The target is a DUF1844 domain-containing protein from Alphaproteobacteria.

Target sequence: MMGTNTEERLAALEQAHQFQNGQIEALGIALASTVALLREIPPFAAQTLLVKQLEALAMAHSPLPDEHHTRGFHQTLTAIAGNLKADLEEN

Starting minibinder sequence: MDEIEIIEVTFEVDSELDEEEFEEIAREFLKEFADDEEEQFEIRASYFRTYDGYKTFYVLYRLTNEDDGDFGLFNVMITVDEDNKLYITLFIN

Backbone model:
């Protein structure tokens, strides 16, 4: 009886951990891409291309089979791309 | 319109790979999709992470046509899972 509740909590923590792990990978990649693009092209062009690249990467199959890692990875890339896209459209 | 093409490949590796070996794999894979005349690859950014049974390598390459100075930017993501199964994702702008 008590073990069942503990098992459910452990599963939820493991899923959250994998989700956060996917977020970390997305952030790392987004940061590296941002730095590289700013070195190569002007800021408006860099932001435009970054949006395209992050949107494409969010549509790619994650190489990791864990669905929560994949969800964290894709959701984070989509959120970053969406914020940058909205910023471009305002100015 | 500029559309981004995604290419994904999976295969197995023998053992532990270090960052230099990931770079070599990325270069060899990217050469399949580059023109022979555009063999000047420059790393512009990289990200390498090892975490609890898997490794992730991400790199952005600049490929420059030395004749006219045009360039392309290519992203390669490589992940190795706990079972030494390697995944490569490439997208071309």
């Amino acid at each position: 009886m008590m073990g069942t509740n503990t098992e459910e909590r452990l599963a939820a923590l493991e899923q959250a951990h994998q989700f956060q792990n996917g977020q970390i990978e997305a952030l790392g990649i987004a940061l590296a891409s941002t730095v590289a693009l700013l070195r190569e092209i002007p800021p408006f062009a860099a932001q435009t291309l970054l949006v395209k690249q992050l949107e494409a990467l969010a549509m790619a199959h994650s190489p990791l089979p864990d669905e929560h890692h994949t969800r964290g990875f894709h959701q984070t890339l989509t959120a970053i791309a969406g914020n940058l896209k909205a910023d471009l459209e305002e100015n | 319109m500029d559309e981004i093409e995604i290419i994904e490949v999976t295969f197995e590796v023998d053992s532990e790979l270090d960052e230099e070996e990931f770079e070599e794999i990325a270069r060899e894979f990217l050469k399949e999709f580059a023109d022979d005349e555009e063999e000047q690859f420059e790393i512009r950014a990289s990200y390498f992470r090892t975490y609890d049974g898997y490794k992730t390598f991400y790199v952005l390459y600049r490929l420059t046509n030395e004749d006219d100075g045009d360039f392309g930017l290519f992203n390669v993501m490589i992940t190795v899972d706990e079972d030494n199964k390697l995944y490569i994702t490439l997208f071309i702008n």

All structures and binding changes described here are computed predictions, not measurements.

## Step 1: Arg62→Gln

Binder Arg62, on strand 3, forms a salt bridge with target Glu40. With glutamine there, the design ranks about the same, so the starting sequence remains the working design. Gln62 has no lasting contact with the target, which suggests that this salt bridge contributes little.

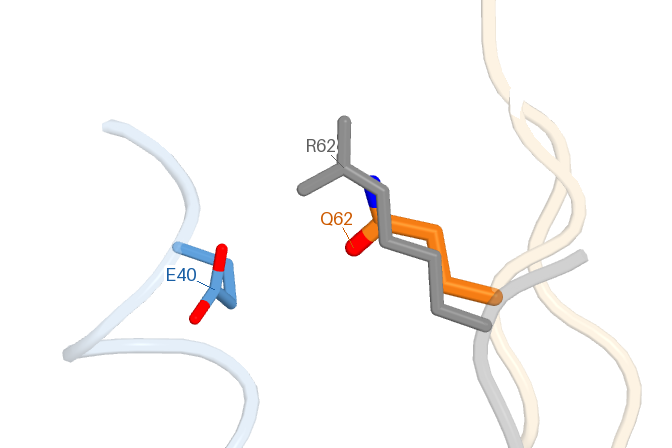
Arg62→Gln beside target Glu40, with the old side chain gray, the new one orange and target residues blue. Each close-up shows one of several predicted models, with close polar atoms joined by dashes; the text goes by what most predictions agree on, which may be fewer bonds.

## Step 2: Glu8→Thr/Tyr47→Lys/Arg49→Lys/Tyr87→Trp

Binder Glu8 hydrogen-bonds to the backbone of target His61, Tyr47 lies against target Gly28 and Ile29, and Arg49 engages target Asn21 and Glu25. Tyr87 has no steady partner. Together the mutations are predicted to impair binding and are dropped. The model cannot place this variant reliably, so its contacts offer no explanation.

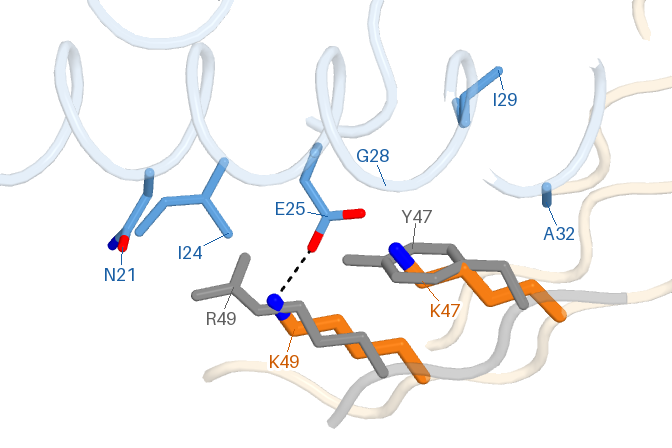
Tyr47→Lys/Arg49→Lys with target Asn21, Glu25, Gly28 and Ile29.

## Step 3: Ile4→Pro

Ile4, in a binder loop, rests against target Lys52 and Gln53. Proline leaves predicted binding essentially unchanged and is not adopted. It touches only Lys52, so the contact with Gln53 appears dispensable.

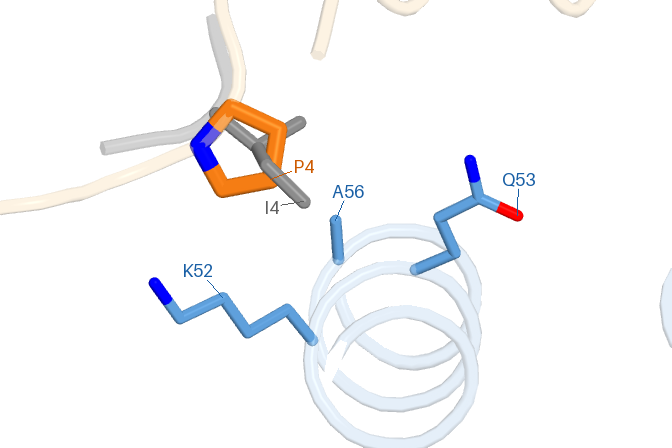
Ile4→Pro near target Lys52, Gln53 and Ala56.

## Step 4: Arg44→Tyr/Met77→Glu

Arg44, on binder strand 2, pairs with target Glu40, while Met77, on strand 4, meets target Leu57. The double mutant ranks worse and is set aside. No dependable pose emerges. Placing a carboxylate against leucine is a plausible cost, but it cannot be separated from the loss of the arginine.

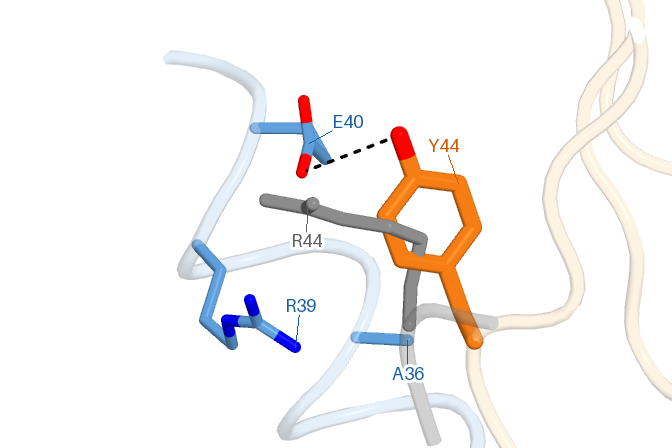
Arg44→Tyr with target Ala36, Arg39 and Glu40.

## Step 5: Tyr47→Gln/Tyr54→Asp/Tyr87→Leu/Phe91→Met

Among these binder aromatics, Tyr47 covers target Gly28 and Ile29, Tyr54 touches target Leu64, and Phe91 touches target Leu57, while Tyr87 has no regular contact. The variant is expected to be a weaker binder and is discarded. Its placement is uncertain, though stripping rings from several nonpolar patches may remove useful packing.

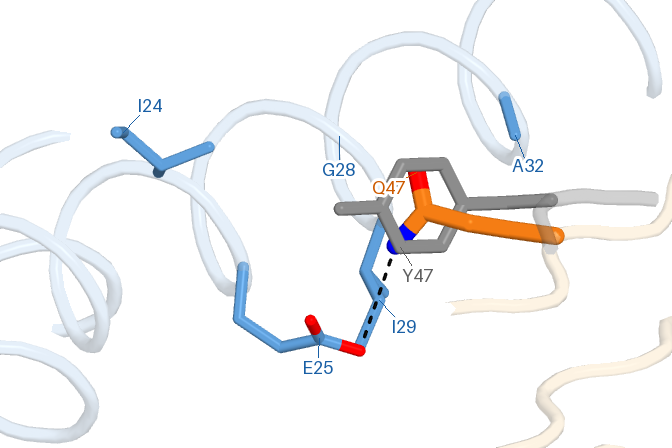
Tyr47→Gln with target Glu25, Gly28 and Ile29.

## Step 6: Arg44→Val/Tyr58→Trp

Binder Arg44 is salt-bridged to target Glu40. Tyr58, on strand 3, lies against Ile29 and Ala32 of a target helix and hydrogen-bonds to its Ser33. The modelled interface improves, and this becomes the working design.

Val44 stays against Glu40 and makes a backbone hydrogen bond to target Arg39. Trp58 covers Ile29, Ala32 and Ser33, and binder Leu73 picks up target Leu37, Ile41 and Leu49. Broader packing may outweigh the lost side-chain bonds, although neither mutation is tested alone.

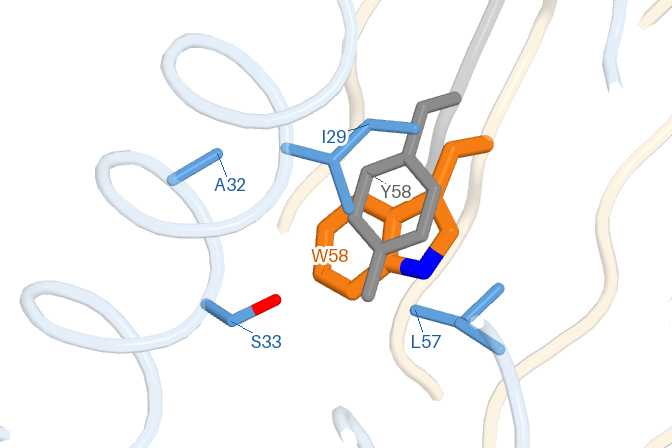
Tyr58→Trp with target Ile29, Ala32, Ser33 and Leu57.

## Step 7: Tyr51→Lys/Asn75→His

Binder Tyr51 hydrogen-bonds to target His17 and also contacts target Asn21 and Leu64. Asn75 only grazes target Gln53 and Leu57. The pair is predicted to destabilize the complex severely and is not kept. Without a trustworthy pose, the cause remains open.

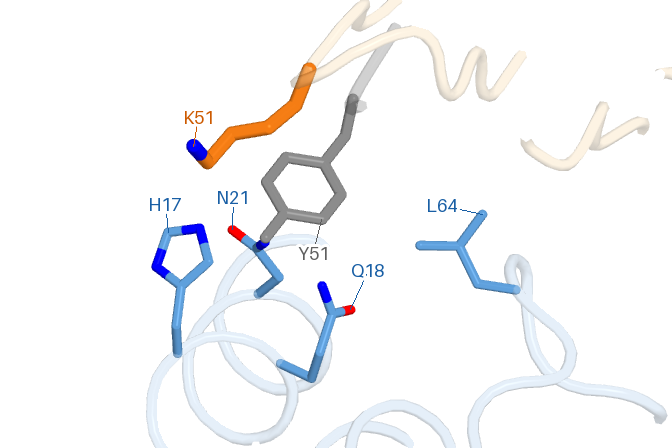
Tyr51→Lys among target His17, Gln18, Asn21 and Leu64.

## Step 8: Tyr54→Arg

Tyr54, on binder strand 3, leans on Leu64 and Pro65 in a target loop. Arginine ranks worse, so tyrosine stays. Arg54 retains Leu64 and hydrogen-bonds to target Gln18, but gives up Pro65, and binder Leu60 and Leu73 lose packing farther away. The new polar contact apparently cannot replace the ring's fit against the loop.

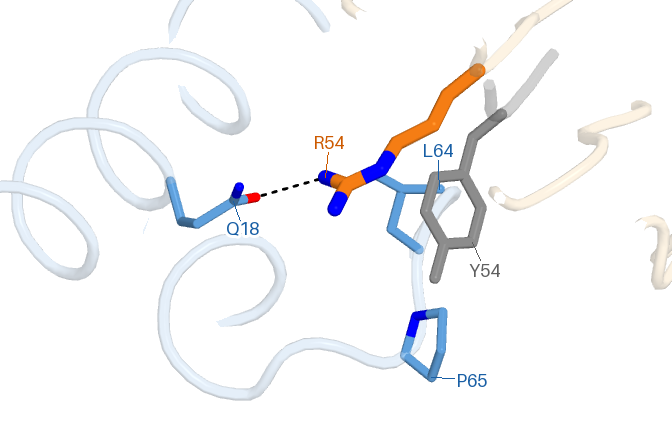
Tyr54→Arg with target Gln18, Leu64 and Pro65.

## Step 9: Val44→Ile

Binder Val44 touches target Glu40 and has a backbone hydrogen bond to target Arg39. Isoleucine is predicted to impair binding and is rejected. It still meets Glu40, but the hydrogen bond disappears, perhaps because the extra bulk keeps the strand from settling against the helix.

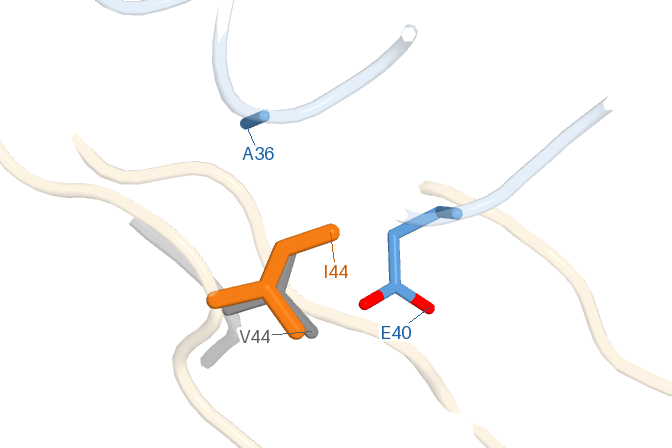
Val44→Ile beside target Ala36 and Glu40.

## Step 10: Ile6→Trp/Thr56→Tyr/Trp58→Ile/Met77→Val

Binder Ile6 skims target Ala56 and Ala60, and Thr56 contacts target Glu25 and Pro63. Trp58 covers target Ile29, Ala32 and Ser33, while Met77 meets target Leu57. The modelled interface deteriorates sharply, leaving the working design unchanged. No reliable arrangement is found. Shrinking binder positions 58 and 77 could leave gaps, while the new rings could crowd their neighbours.

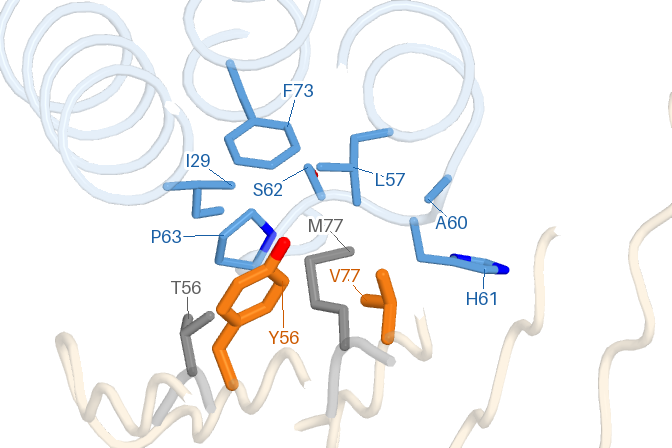
Thr56→Tyr/Met77→Val with target Ile29, Leu57, Pro63 and Phe73.

## Step 11: Val44→Asp/Leu73→Gln

Binder Val44 sits by target Arg39 and Glu40, and Leu73, on strand 4, nestles among target Leu37, Glu40, Ile41 and Leu49. This variant is expected to be a weaker binder and is dropped.

The binder shifts, leaving Asp44 just brushing target Ala36 and Gln73 just brushing target Gln53. Aspartate may be repelled by Glu40, and glutamine probably suits the largely hydrophobic patch poorly.

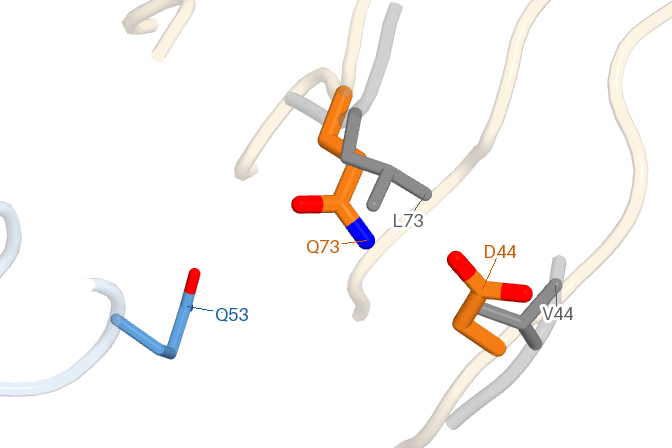
Val44→Asp/Leu73→Gln with target Gln53, the old binder superimposed on the new pose.

## Step 12: Glu3→Trp/Tyr54→Ile/Trp58→His/Thr79→Phe

Binder Glu3 has no stable target contact. Tyr54 and Thr79 lie along the target loop from Pro63 to Pro65, and Trp58 rests on target Ile29, Ala32 and Ser33. The combination ranks far worse and is abandoned. Its pose is unresolved, so lost aromatic packing at binder positions 54 and 58 is only a possible cause.

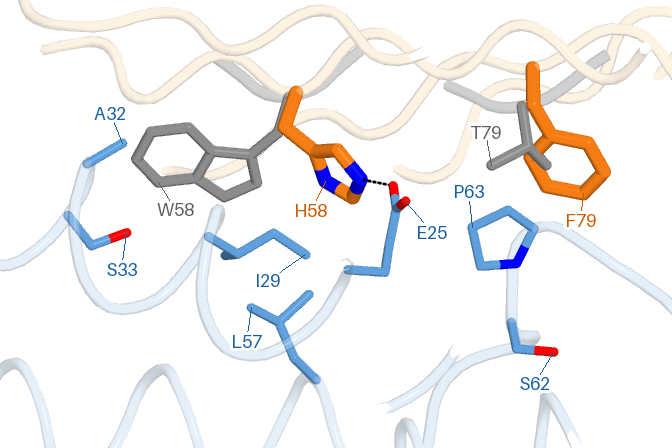
Trp58→His/Thr79→Phe with target Ile29, Ala32, Ser33 and Pro63.

## Step 13: Leu73→Ile

Binder Leu73 contacts target Leu37, Glu40, Ile41 and Leu49, with a backbone hydrogen bond to target Gln53. The ranking hardly moves, and leucine is retained. Ile73 loses the hydrogen bond but covers the same patch, suggesting that hydrophobic coverage matters more here.

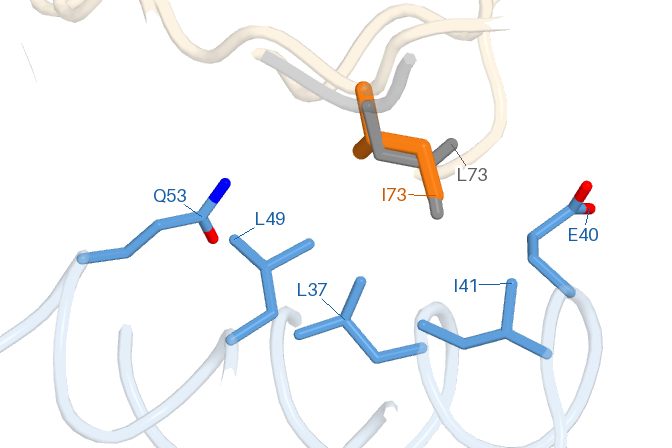
Leu73→Ile among target Leu37, Glu40, Ile41, Leu49 and Gln53.

## Step 14: Tyr51→Ser

Tyr51, on binder strand 2, touches target His17, Asn21 and Leu64, hydrogen-bonding to the histidine. Serine is predicted to stabilize the complex and enters the working design.

Ser51 hydrogen-bonds to Asn21, while binder Tyr47 and Arg49 gain packing against target Glu25, though binder Thr56 loses its hydrogen bond there. A small polar residue may let the strand settle against the helix, which the long lysine in step 7 might not allow.

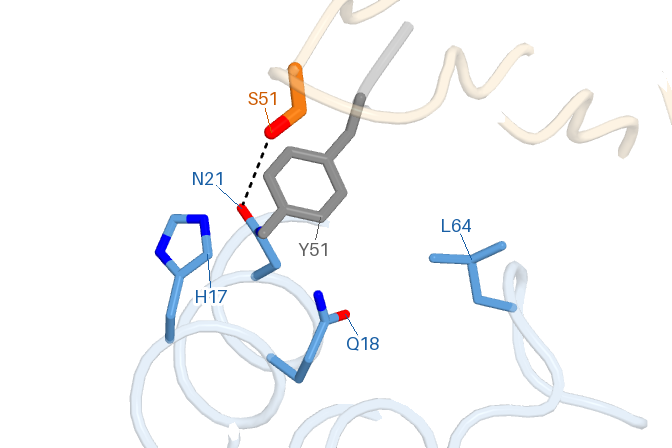
Tyr51→Ser with target His17, Gln18, Asn21 and Leu64.

## Step 15: Tyr54→Trp/Leu60→Ala

Binder Tyr54 now touches target Asn21, Leu64 and His69 and hydrogen-bonds to target Glu25. Leu60 scarcely reaches target Gln53. The result is expected to be a much weaker binder and is not carried forward.

Trp54 keeps Leu64 and His69 but loses Asn21 and Glu25, and Ala60 remains marginal. Tyrosine may bridge helix and loop better, although these contacts do not clearly explain so large a drop.

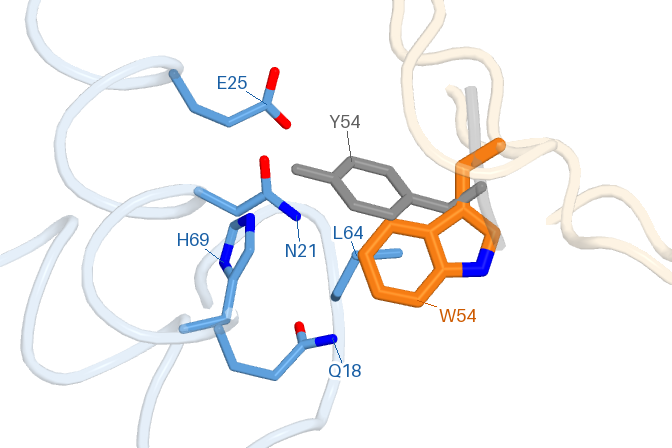
Tyr54→Trp with target Asn21, Glu25, Leu64 and His69.

## Step 16: Thr56→Arg/Asn75→Gln

Binder Thr56 rests on target Pro63, and Asn75 hydrogen-bonds to target Gln53. The pair is predicted to improve binding, and both mutations join the working design.

Arg56 forms a salt bridge with target Glu25, as binder Arg49 loses its own. Gln75 hydrogen-bonds to the backbone of Gln53 and lies against that residue and target Leu57, which binder Trp58 now reaches too. Longer side chains probably span these gaps better, but their separate contributions are unknown.

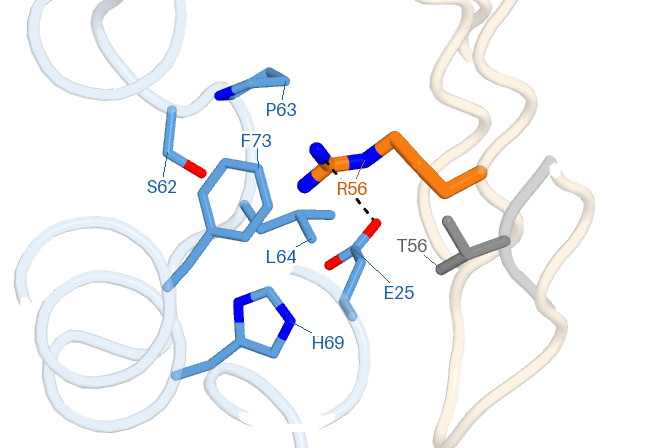
Thr56→Arg with target Glu25, Pro63 and Phe73.

## Step 17: Asp52→Gln/Arg62→Lys/Leu73→Phe/Tyr87→Thr

Asp52, in a binder loop, has no steady partner. Binder Arg62 pairs with target Glu40, Leu73 occupies the patch around target Leu37, Ile41 and Leu49, and Tyr87 now touches target Pro63. This set ranks better and becomes the working design.

Gln52 lies against target His17 and hydrogen-bonds to target Gln18 and Asn21, while the other new residues keep their predecessors' partners. The added hydrogen bonds or fuller packing by binder Phe73 could explain the gain, despite binder Glu42 now lying near the like-charged Glu40.

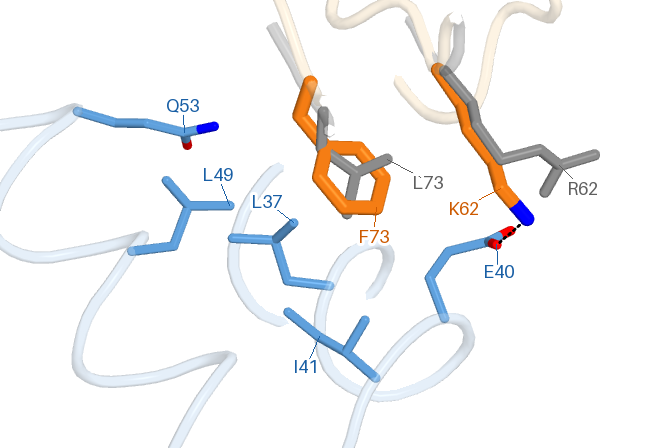
Arg62→Lys/Leu73→Phe with target Leu37, Glu40, Ile41 and Leu49.

## Step 18: Ile6→Phe/Val44→Ala/Arg56→Lys/Phe73→Ile

Binder Ile6 touches target Met59, Val44 meets target Ala36 and Glu40, and Arg56 contacts target Glu25 and Phe73. The binder's own Phe73 covers the patch around target Ile41. With these mutations the modelled interface deteriorates, and none is kept.

Phe6 moves to target Ala60, Ala44 hardly reaches its partners, Lys56 keeps the salt bridge but loses target Phe73, and Ile73 loses Ile41. Thinner packing at several sites is the likely cost.

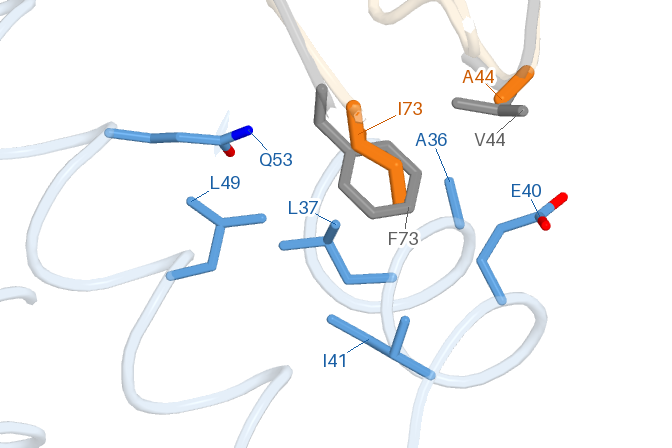
Val44→Ala/Phe73→Ile with target Ala36, Leu37, Glu40, Ile41 and Leu49.

## What the predictions favor

The best design comes from step 17 and also carries the mutations from steps 6, 14 and 16. It ranks far better than the start, and its interface is predicted with confidence.

Final sequence: MDEIEIIEVTFEVDSELDEEEFEEIAREFLKEFADDEEEQFEIVASYFRTSQGYKRFWVLYKLTNEDDGDFGFFQVMITVDEDNKLTITLFIN

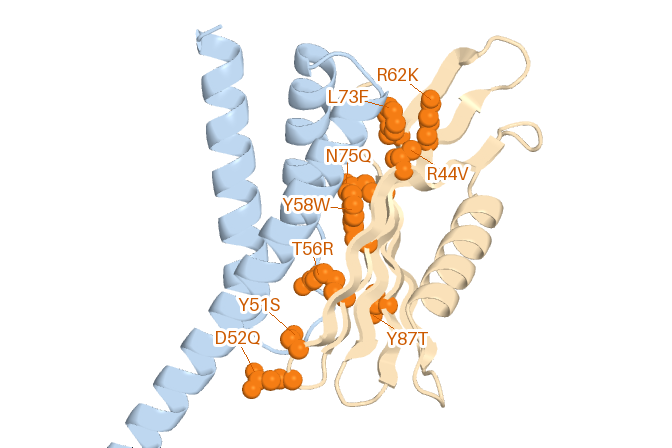
The final complex, with the target pale blue, the binder pale orange and side chains that differ from the start as orange spheres.

The predictions favor a sheet that presents substantial hydrophobic side chains to the target's helices. Binder Trp58 covers target Ile29, Ser33 and Leu57, with Tyr47 over target Gly28 and with Gln75, Met77 and Phe91 also gathered around Leu57. Binder position 73 suits a large nonpolar residue against target Leu37, Ile41 and Leu49. Most of these preferences are inferred from combined mutations, but a single change shows that valine ranks better than isoleucine at binder position 44.

At the polar stretch from target His17 to Glu25, the favored binder residues are a small serine at 51, a hydrogen-bonding glutamine at 52 and arginines at 49 and 56 that pair with Glu25. Tyrosine is preferred at binder position 54, against the target's Leu64 loop, as every variant replacing it ranks worse. Binder positions 4 and 62 look more tolerant.

The predictions argue against stripping the aromatics at binder positions 47, 54 and 58, placing acidic or polar residues against hydrophobic patches at 73 and 77, and putting an acid at 44 beside target Glu40.